# Antibody Fv design against the bacterial ribonuclease VapC

Target, ribonuclease VapC: MSFVLDTDHCVAVLRGRLDVNRFVEPGAMLYITAITVSELIYGAHKSDRPEVHMAAIDELLAAVVVLPFDTSAARQTGQLKDGLRRAGLLPGEADLQIAGIVLSYGHTLVTHNRRHFERVPGLELVDWL

Starting Fv, each chain numbered sequentially: VH: QVQLQQSRAELARPGASVKMSCKASGYVFEDLSIQWVKQRPGQALEWIGYIDPEDGETKNNQKFKDKATLTADKSSSTAYMQLSSLTSDDSAVYYCARKFLRTAYWGQGTTLTVSS VL: DIVLTQSPAILSVTPGDSVSLSCRASQSVGYSLHWYQQRSHESPRLLITYAKTLASGIPSRFSGNGSGTDFTLNINSVETEDFGMYFCQQDDALPYTFGGGTKLEIK

The predicted pose of the binder on its target:
Amino acid sequence: MSFVLDTDHCVAVLRGRLDVNRFVEPGAMLYITAITVSELIYGAHKSDRPEVHMAAIDELLAAVVVLPFDTSAARQTGQLKDGLRRAGLLPGEADLQIAGIVLSYGHTLVTHNRRHFERVPGLELVDWL
Amino acid sequence: QVQLQQSRAELARPGASVKMSCKASGYVFEDLSIQWVKQRPGQALEWIGYIDPEDGETKNNQKFKDKATLTADKSSSTAYMQLSSLTSDDSAVYYCARKFLRTAYWGQGTTLTVSS
Amino acid sequence: DIVLTQSPAILSVTPGDSVSLSCRASQSVGYSLHWYQQRSHESPRLLITYAKTLASGIPSRFSGNGSGTDFTLNINSVETEDFGMYFCQQDDALPYTFGGGTKLEIK
């Protein structure tokens, strides 16, 4: 079982509030999306101390695998967008792209923001917060 | 780049107190706990406790409850340990450390010698 | 308190040998067992975290195994810089504790 951390979980890890190693077997691959990387980098640049926040993000990136927003993820995202728009449930673009990436790999999304993702067909969710 | 710089060696008399420091740089000091560890010459390591610099909360090994007091100053990114009522058993090297994911950073250690 | 018992106390080896160091916990610590190296007059250095995960910057000749109460640190083809003390440490339960250490020395 492979897990993709959403941005909220990555922030919790960076702030020392979540130990992901207590939820997975040693050597299990943990993933994040390139979309989450973008959000973390934005947060660091917006902060009063960008350099130290960037260093913490680099430590996290050394411990996980970053999943790209590739063509397969883009196809998933486009299909989801139409379906959710027609149902009146369209979340923000970043959340759609994260869902598309996770679905294209068949992984489980780890998020505290269940409300944004629970309506995505076929997306498995867990919450470690 | 992450560095924990500890204060100089201390020489003290029995019954005195000393306060040693651990200055952190290269990361967000308040986000991660600082641990303190004792090592007598030729001996194993002993865990003293940790401090969460964000709110000053500590967890102490009961063995050191009345011996060590842990504090932190966010404005200087510095953790402190005060050792009280010193005896010869307190002569040791004291380390501060920070563990995060697959890394651990240790200070260089502060040697305390307690002699009459 | 969780007691960590390391064996052997001393390992005398020739560079190139492969060795196994043991750490046994007095009660289960799950995977919350970490291995440190300490060379003479230096601070400890993290080798293995969570029983099996290689720490950043550590050569792949180091590996860890085990869970619960029985843990092993393996060093394939010992190099001259590997001589020194090795400690296991648990952070499953307060107070955190260290093992008594294994000294790896040149034969």

All structures and binding effects described here are computed, not measured.

## CDR-L3, CDR-H3 and CDR-L2

Trial 1 makes light-chain Asp92→Phe in CDR-L3, where the aspartate only grazes the target's Arg22. The mutation is predicted to destabilize the complex greatly, so the starting design remains the incumbent. No reliable bound structure emerges, although replacing an acid near an arginine with a bulky ring could be costly.

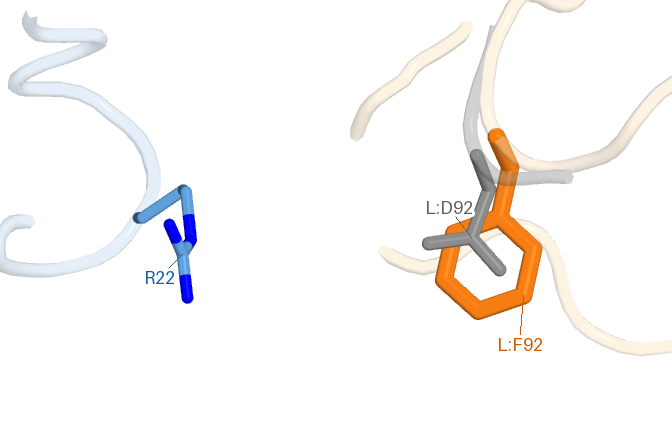
Light-chain Asp92→Phe beside target Arg22, with the old side chain gray, the new one orange and target residues blue. The close-ups each come from a single predicted structure, whose polar contacts are dashed; only those that persist from model to model count as bonds in the text.

Trial 2 combines heavy-chain Leu101→Phe and Thr103→Ile in CDR-H3 with light-chain Tyr50→Phe in CDR-L2. Leu101 rests against target Leu60 and Ala63, Thr103 hydrogen-bonds to Glu59, and Tyr50 hydrogen-bonds to Asp19 while touching Asn21. This variant is predicted to bind far worse and is dropped. Its placement on the target is uncertain; the lost hydroxyls or crowding by Phe101 could be responsible.

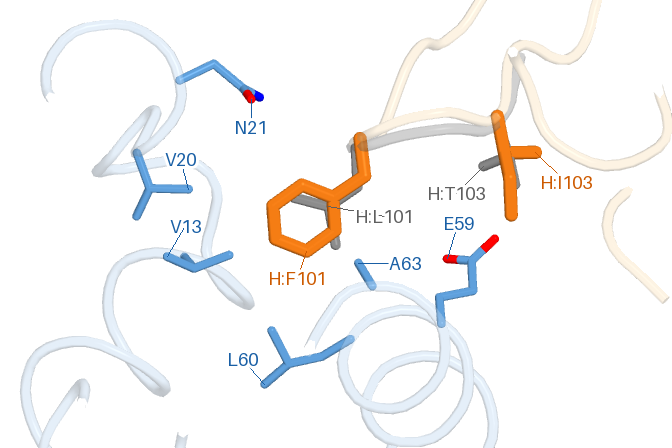
Heavy-chain Leu101→Phe and Thr103→Ile with target residues including Glu59, Leu60 and Ala63.

## CDR-H1

Trial 3 tests heavy-chain Val28→Ile, at a residue lying against target Val52 and His53. The predicted effect is about neutral, and valine stays. Isoleucine also reaches Arg49, and heavy-chain Asp31 gains a salt bridge to Arg15, but these additions bring no evident benefit.

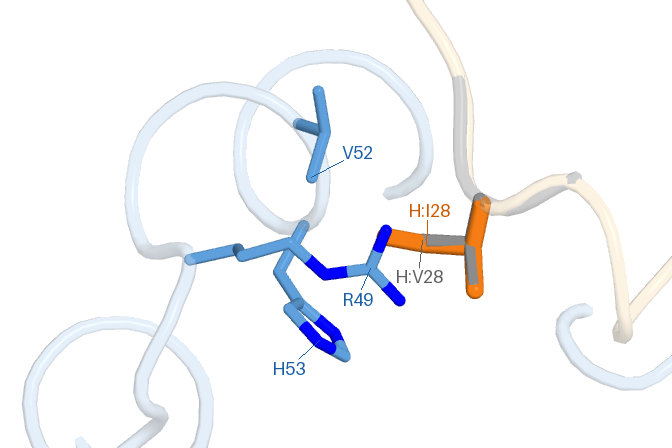
Heavy-chain Val28→Ile with target Arg49, Val52 and His53.

In trial 4, heavy-chain Asp31→Glu lengthens an acid that leans on target Arg15. The calculation strongly disfavors it, and the incumbent stands. With no dependable model of the complex, contacts cannot explain why so conservative a change costs so much.

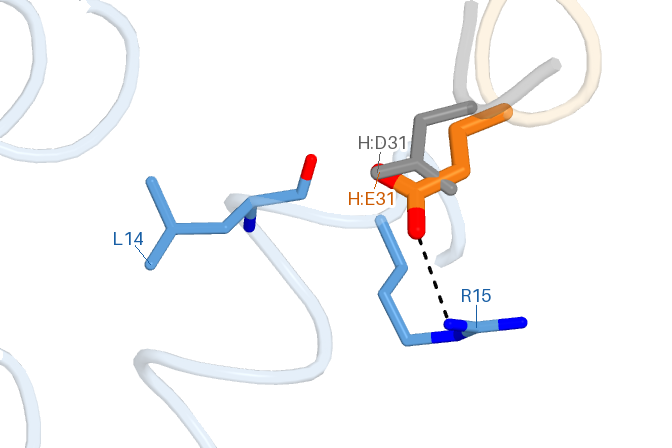
Heavy-chain Asp31→Glu with target Leu14 and Arg15.

Trial 5 replaces the same neighbor of Arg15 through heavy-chain Asp31→Trp. This is predicted to stabilize the complex, and the variant becomes the incumbent. Tryptophan keeps the contact with Arg15 and extends to Leu14, His53 and Ala56. Its broad ring probably buries nonpolar surface that neither acid can cover, and aromatic faces pair well with arginine.

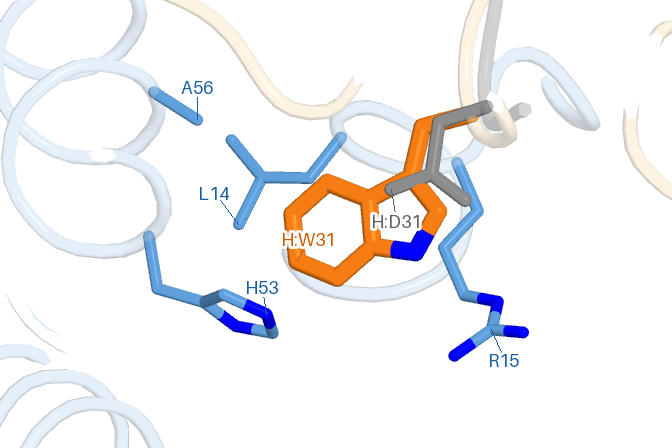
Heavy-chain Asp31→Trp with target Leu14, Arg15, His53 and Ala56.

## The light chain near Asn21 and Pro26, with CDR-H1 and CDR-H3

Trial 6 introduces light-chain Ala51→Ile in CDR-L2, where alanine has no consistent contact with the target. The mutation is expected to help and is carried forward. Isoleucine meets target Pro26, while light-chain Tyr31 gains contact with Val24 and light-chain Ser32 hydrogen-bonds to Arg22. The larger aliphatic group likely fills space beside the proline ring and may settle neighboring CDR-L1.

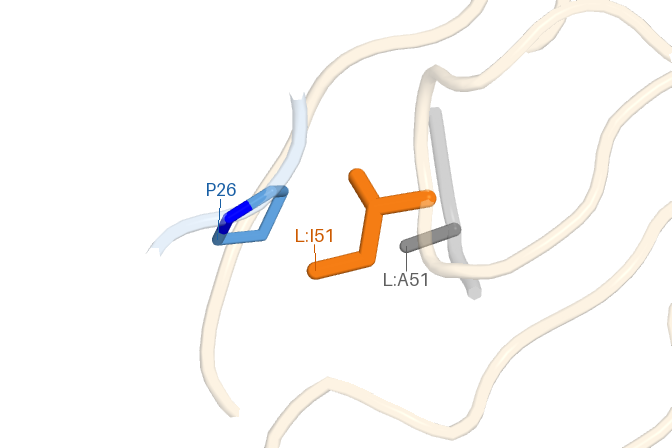
Light-chain Ala51→Ile with target Pro26.

In trial 7, light-chain Tyr50→Ser shortens a residue that touches target Asp19 and Asn21 and hydrogen-bonds to the former. The variant is predicted to bind worse, so tyrosine is retained. Serine touches and hydrogen-bonds to Asn21 but no longer reaches Asp19. The site seems to need a hydroxyl held out on a long side chain, which the phenylalanine of trial 2 also lacks.

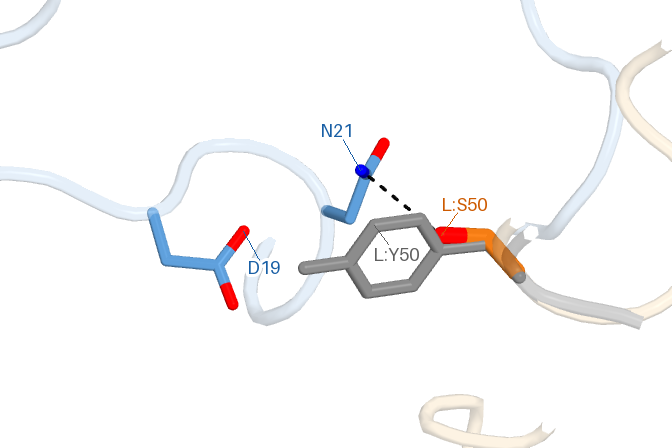
Light-chain Tyr50→Ser with target Asp19 and Asn21.

Trial 8 joins heavy-chain Ser33→Lys and Arg102→Ile with light-chain Tyr31→His. In the incumbent, Ser33 makes no lasting target contact, Arg102 touches Ala63, and Tyr31 lies along Val24, Glu25 and Pro26, hydrogen-bonding to Glu25. The calculation favors the set, which becomes the new incumbent.

Lys33 merely brushes target Gly16, Ile102 covers Ala62 and Ala63, and His31 hydrogen-bonds to the backbone of Asn21 and Val24 while staying against Pro26. Light-chain Ser32, Asp91 and Asp92 lose their polar bonds to Arg22. Better nonpolar coverage and the new backbone bonds may outweigh those losses, but no single mutation can be credited.

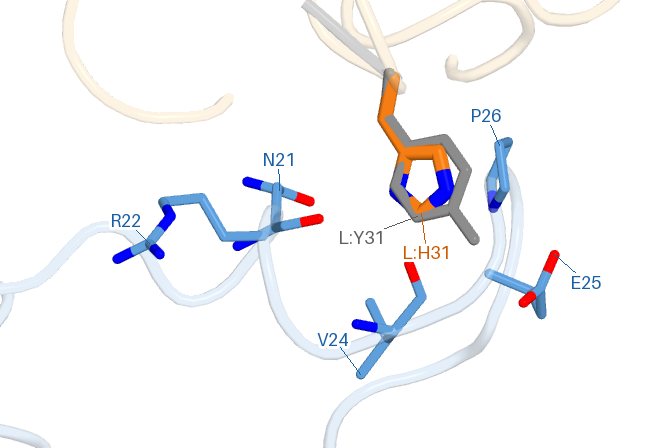
Light-chain Tyr31→His with target Asn21, Arg22, Val24, Glu25 and Pro26.

## Loops facing the Val52–Ala63 helix and the Pro26 region

Trial 9 makes heavy-chain Arg98→His, at the CDR-H3 residue that forms a salt bridge with target Glu59. It is expected to hurt severely and is not kept. Histidine finds no stable partner on the target. The links from heavy-chain Thr103 to Glu59, heavy-chain Ile102 to Ala62 and light-chain His31 to Asn21 also disappear, while heavy-chain Tyr27 picks up Leu14, Ala56 and Glu59. Shorter and mostly uncharged, histidine apparently cannot anchor the loop.

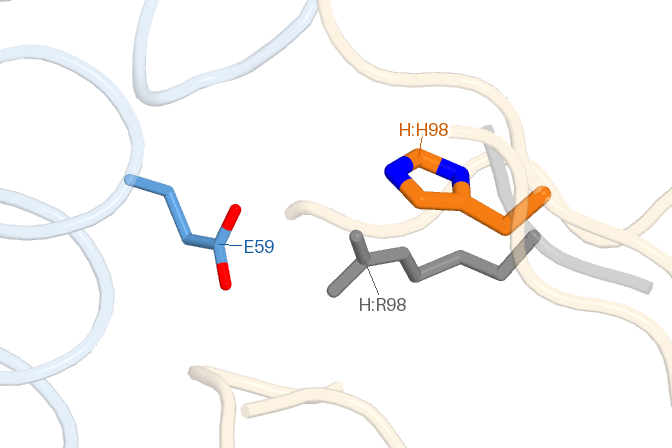
Heavy-chain Arg98→His with target Glu59.

Trial 10 repeats heavy-chain Val28→Ile on the present incumbent, where valine still sits against target Val52 and His53. Predicted binding is essentially unchanged, and the mutation is set aside. Isoleucine touches the same residues, suggesting that valine already covers the useful surface.

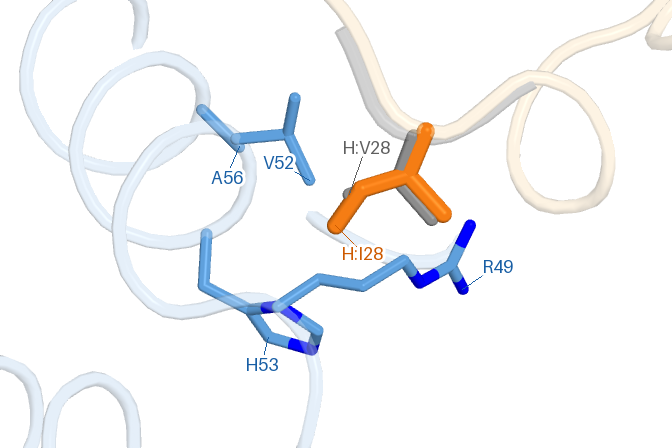
Heavy-chain Val28→Ile with target Arg49, Val52, His53 and Ala56.

Trial 11 combines heavy-chain Trp31→Asp and Leu32→Phe with light-chain His31→Tyr. Trp31 spans target Leu14, Arg15, His53 and Ala56; Leu32 skims Leu14 and Gly16; and His31 touches Pro26 and hydrogen-bonds to the Asn21 and Val24 backbone. A large destabilization is predicted, leaving the incumbent in place.

Asp31 retains only Arg15, Phe32 rests on Gly16, and Tyr31 resumes its earlier contacts, including the bond to Glu25. Heavy-chain Glu54 loses its salt bridge to Arg15, and heavy-chain Thr103 its bond to Glu59. Given trial 5, removing tryptophan probably contributes, although the effects are not separated here.

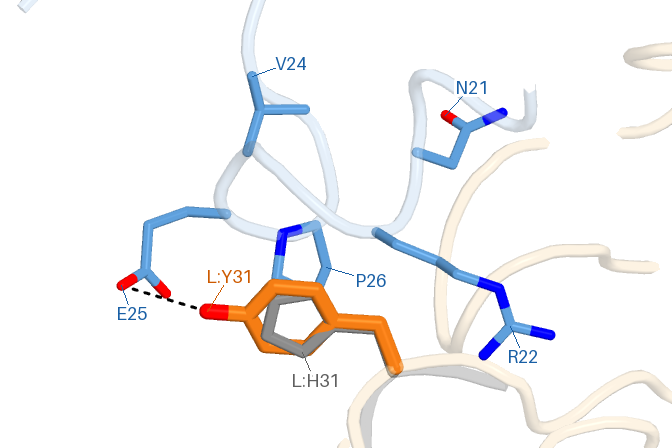
Light-chain His31→Tyr with target Asn21, Arg22, Val24, Glu25 and Pro26.

In trial 12, heavy-chain Arg98→Leu puts a nonpolar residue in place of the salt-bridge partner of target Glu59. The variant is predicted to bind much worse and is discarded. Leucine holds no steady contact, and the surrounding gains and losses match those with histidine. That such different replacements behave alike points to arginine's charge and reach as the missing features.

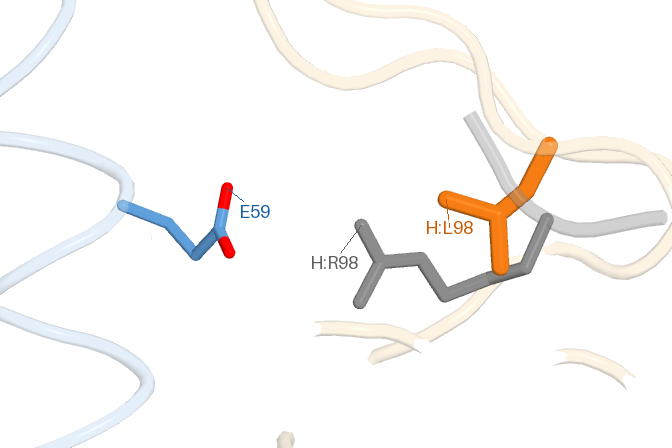
Heavy-chain Arg98→Leu with target Glu59.

Trial 13 makes heavy-chain Tyr27→Ser, Leu101→Thr and Ile102→Leu. Tyr27 lightly touches target Val52, Leu101 fits against Val13, Leu60 and Ala63, and Ile102 covers Ala62 and Ala63. The combination is disfavored by the calculation and goes no further. Ser27 grazes Val52 and Ala56, while Thr101 and Leu102 each keep only Ala63. Reduced nonpolar coverage is a plausible cause, despite new bonds from heavy-chain Lys33 to the Gly16 backbone and heavy-chain Asp52 to Arg17.

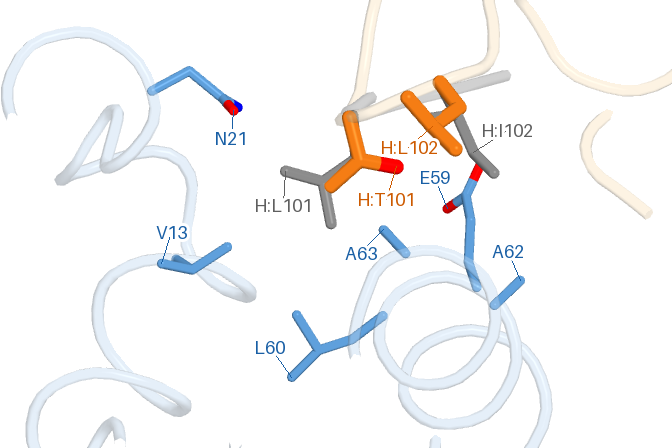
Heavy-chain Leu101→Thr and Ile102→Leu with target residues including Val13, Leu60, Ala62 and Ala63.

Trial 14 brings together heavy-chain Gly26→Lys and Tyr27→Leu with light-chain Ile51→Arg. Gly26 sits loosely by target Val52 and Ala55, Tyr27 skims Val52, and Ile51 lies against Pro26. These mutations are expected to hurt greatly, and the incumbent is kept. Lys26 and Leu27 remain peripheral, while Arg51 trades Pro26 for a salt bridge with Glu25. Light-chain His31 loses its backbone hydrogen bonds, and heavy-chain Thr103 releases Glu59. The new charge pair seems not to offset this disruption, though any of the mutations could be its source.

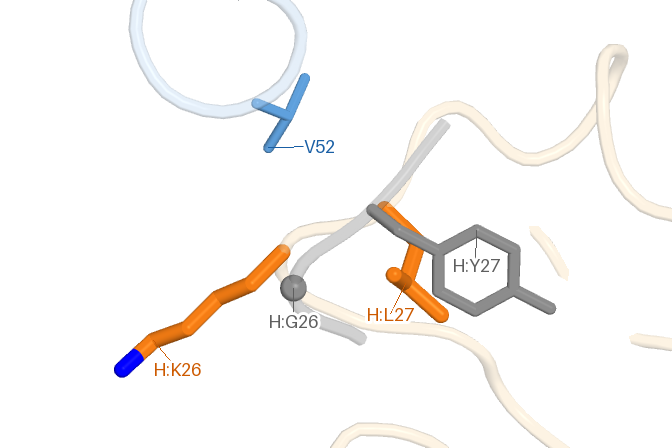
Heavy-chain Gly26→Lys and Tyr27→Leu with target Val52.

## The whole interface

The best design comes from trial 8 and carries heavy-chain Asp31→Trp, Ser33→Lys and Arg102→Ile with light-chain Tyr31→His and Ala51→Ile. It is predicted to bind far better than the starting Fv, with a confidently modelled interface.

Final sequence: VH: QVQLQQSRAELARPGASVKMSCKASGYVFEWLKIQWVKQRPGQALEWIGYIDPEDGETKNNQKFKDKATLTADKSSSTAYMQLSSLTSDDSAVYYCARKFLITAYWGQGTTLTVSS VL: DIVLTQSPAILSVTPGDSVSLSCRASQSVGHSLHWYQQRSHESPRLLITYIKTLASGIPSRFSGNGSGTDFTLNINSVETEDFGMYFCQQDDALPYTFGGGTKLEIK

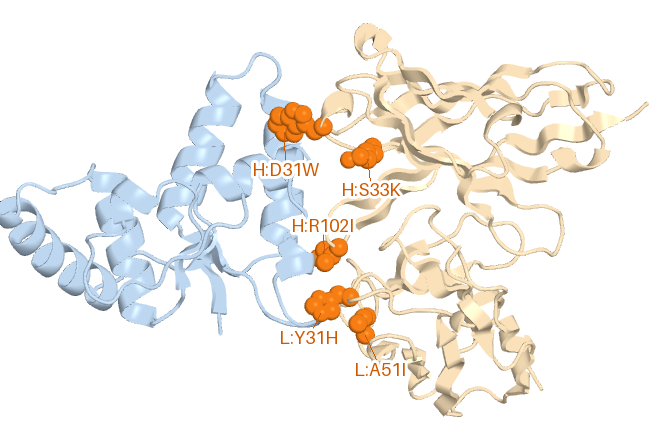
The final complex, with the target pale blue, the binder pale orange and side chains that differ from the start as orange spheres.

On the heavy chain, the predictions favor arginine at 98 to pair with target Glu59, and a large aromatic at 31 to span Leu14, Arg15, His53 and Ala56. Phe100, Leu101 and Ile102 supply nonpolar cover for target Val13, Leu14, Leu60, Ala62 and Ala63, while Thr103 offers Glu59 a hydroxyl. Valine suffices at 28, and Glu30 and Glu54 pair with target Arg49 and Arg15, though neither acid is tested.

On the light chain, the predictions favor tyrosine at 50 to reach target Asp19 and isoleucine at 51 against Pro26. Histidine at 31 suits the Asn21 and Val24 backbone, but is supported only in combination.

The changes to avoid, according to the calculations, are replacing heavy-chain Arg98, placing an acid at heavy-chain 31, shortening light-chain Tyr50 and putting phenylalanine at light-chain 92. Combined mutations also caution against losing nonpolar cover at heavy-chain 101 and 102, or accepting a new salt bridge at the expense of established contacts.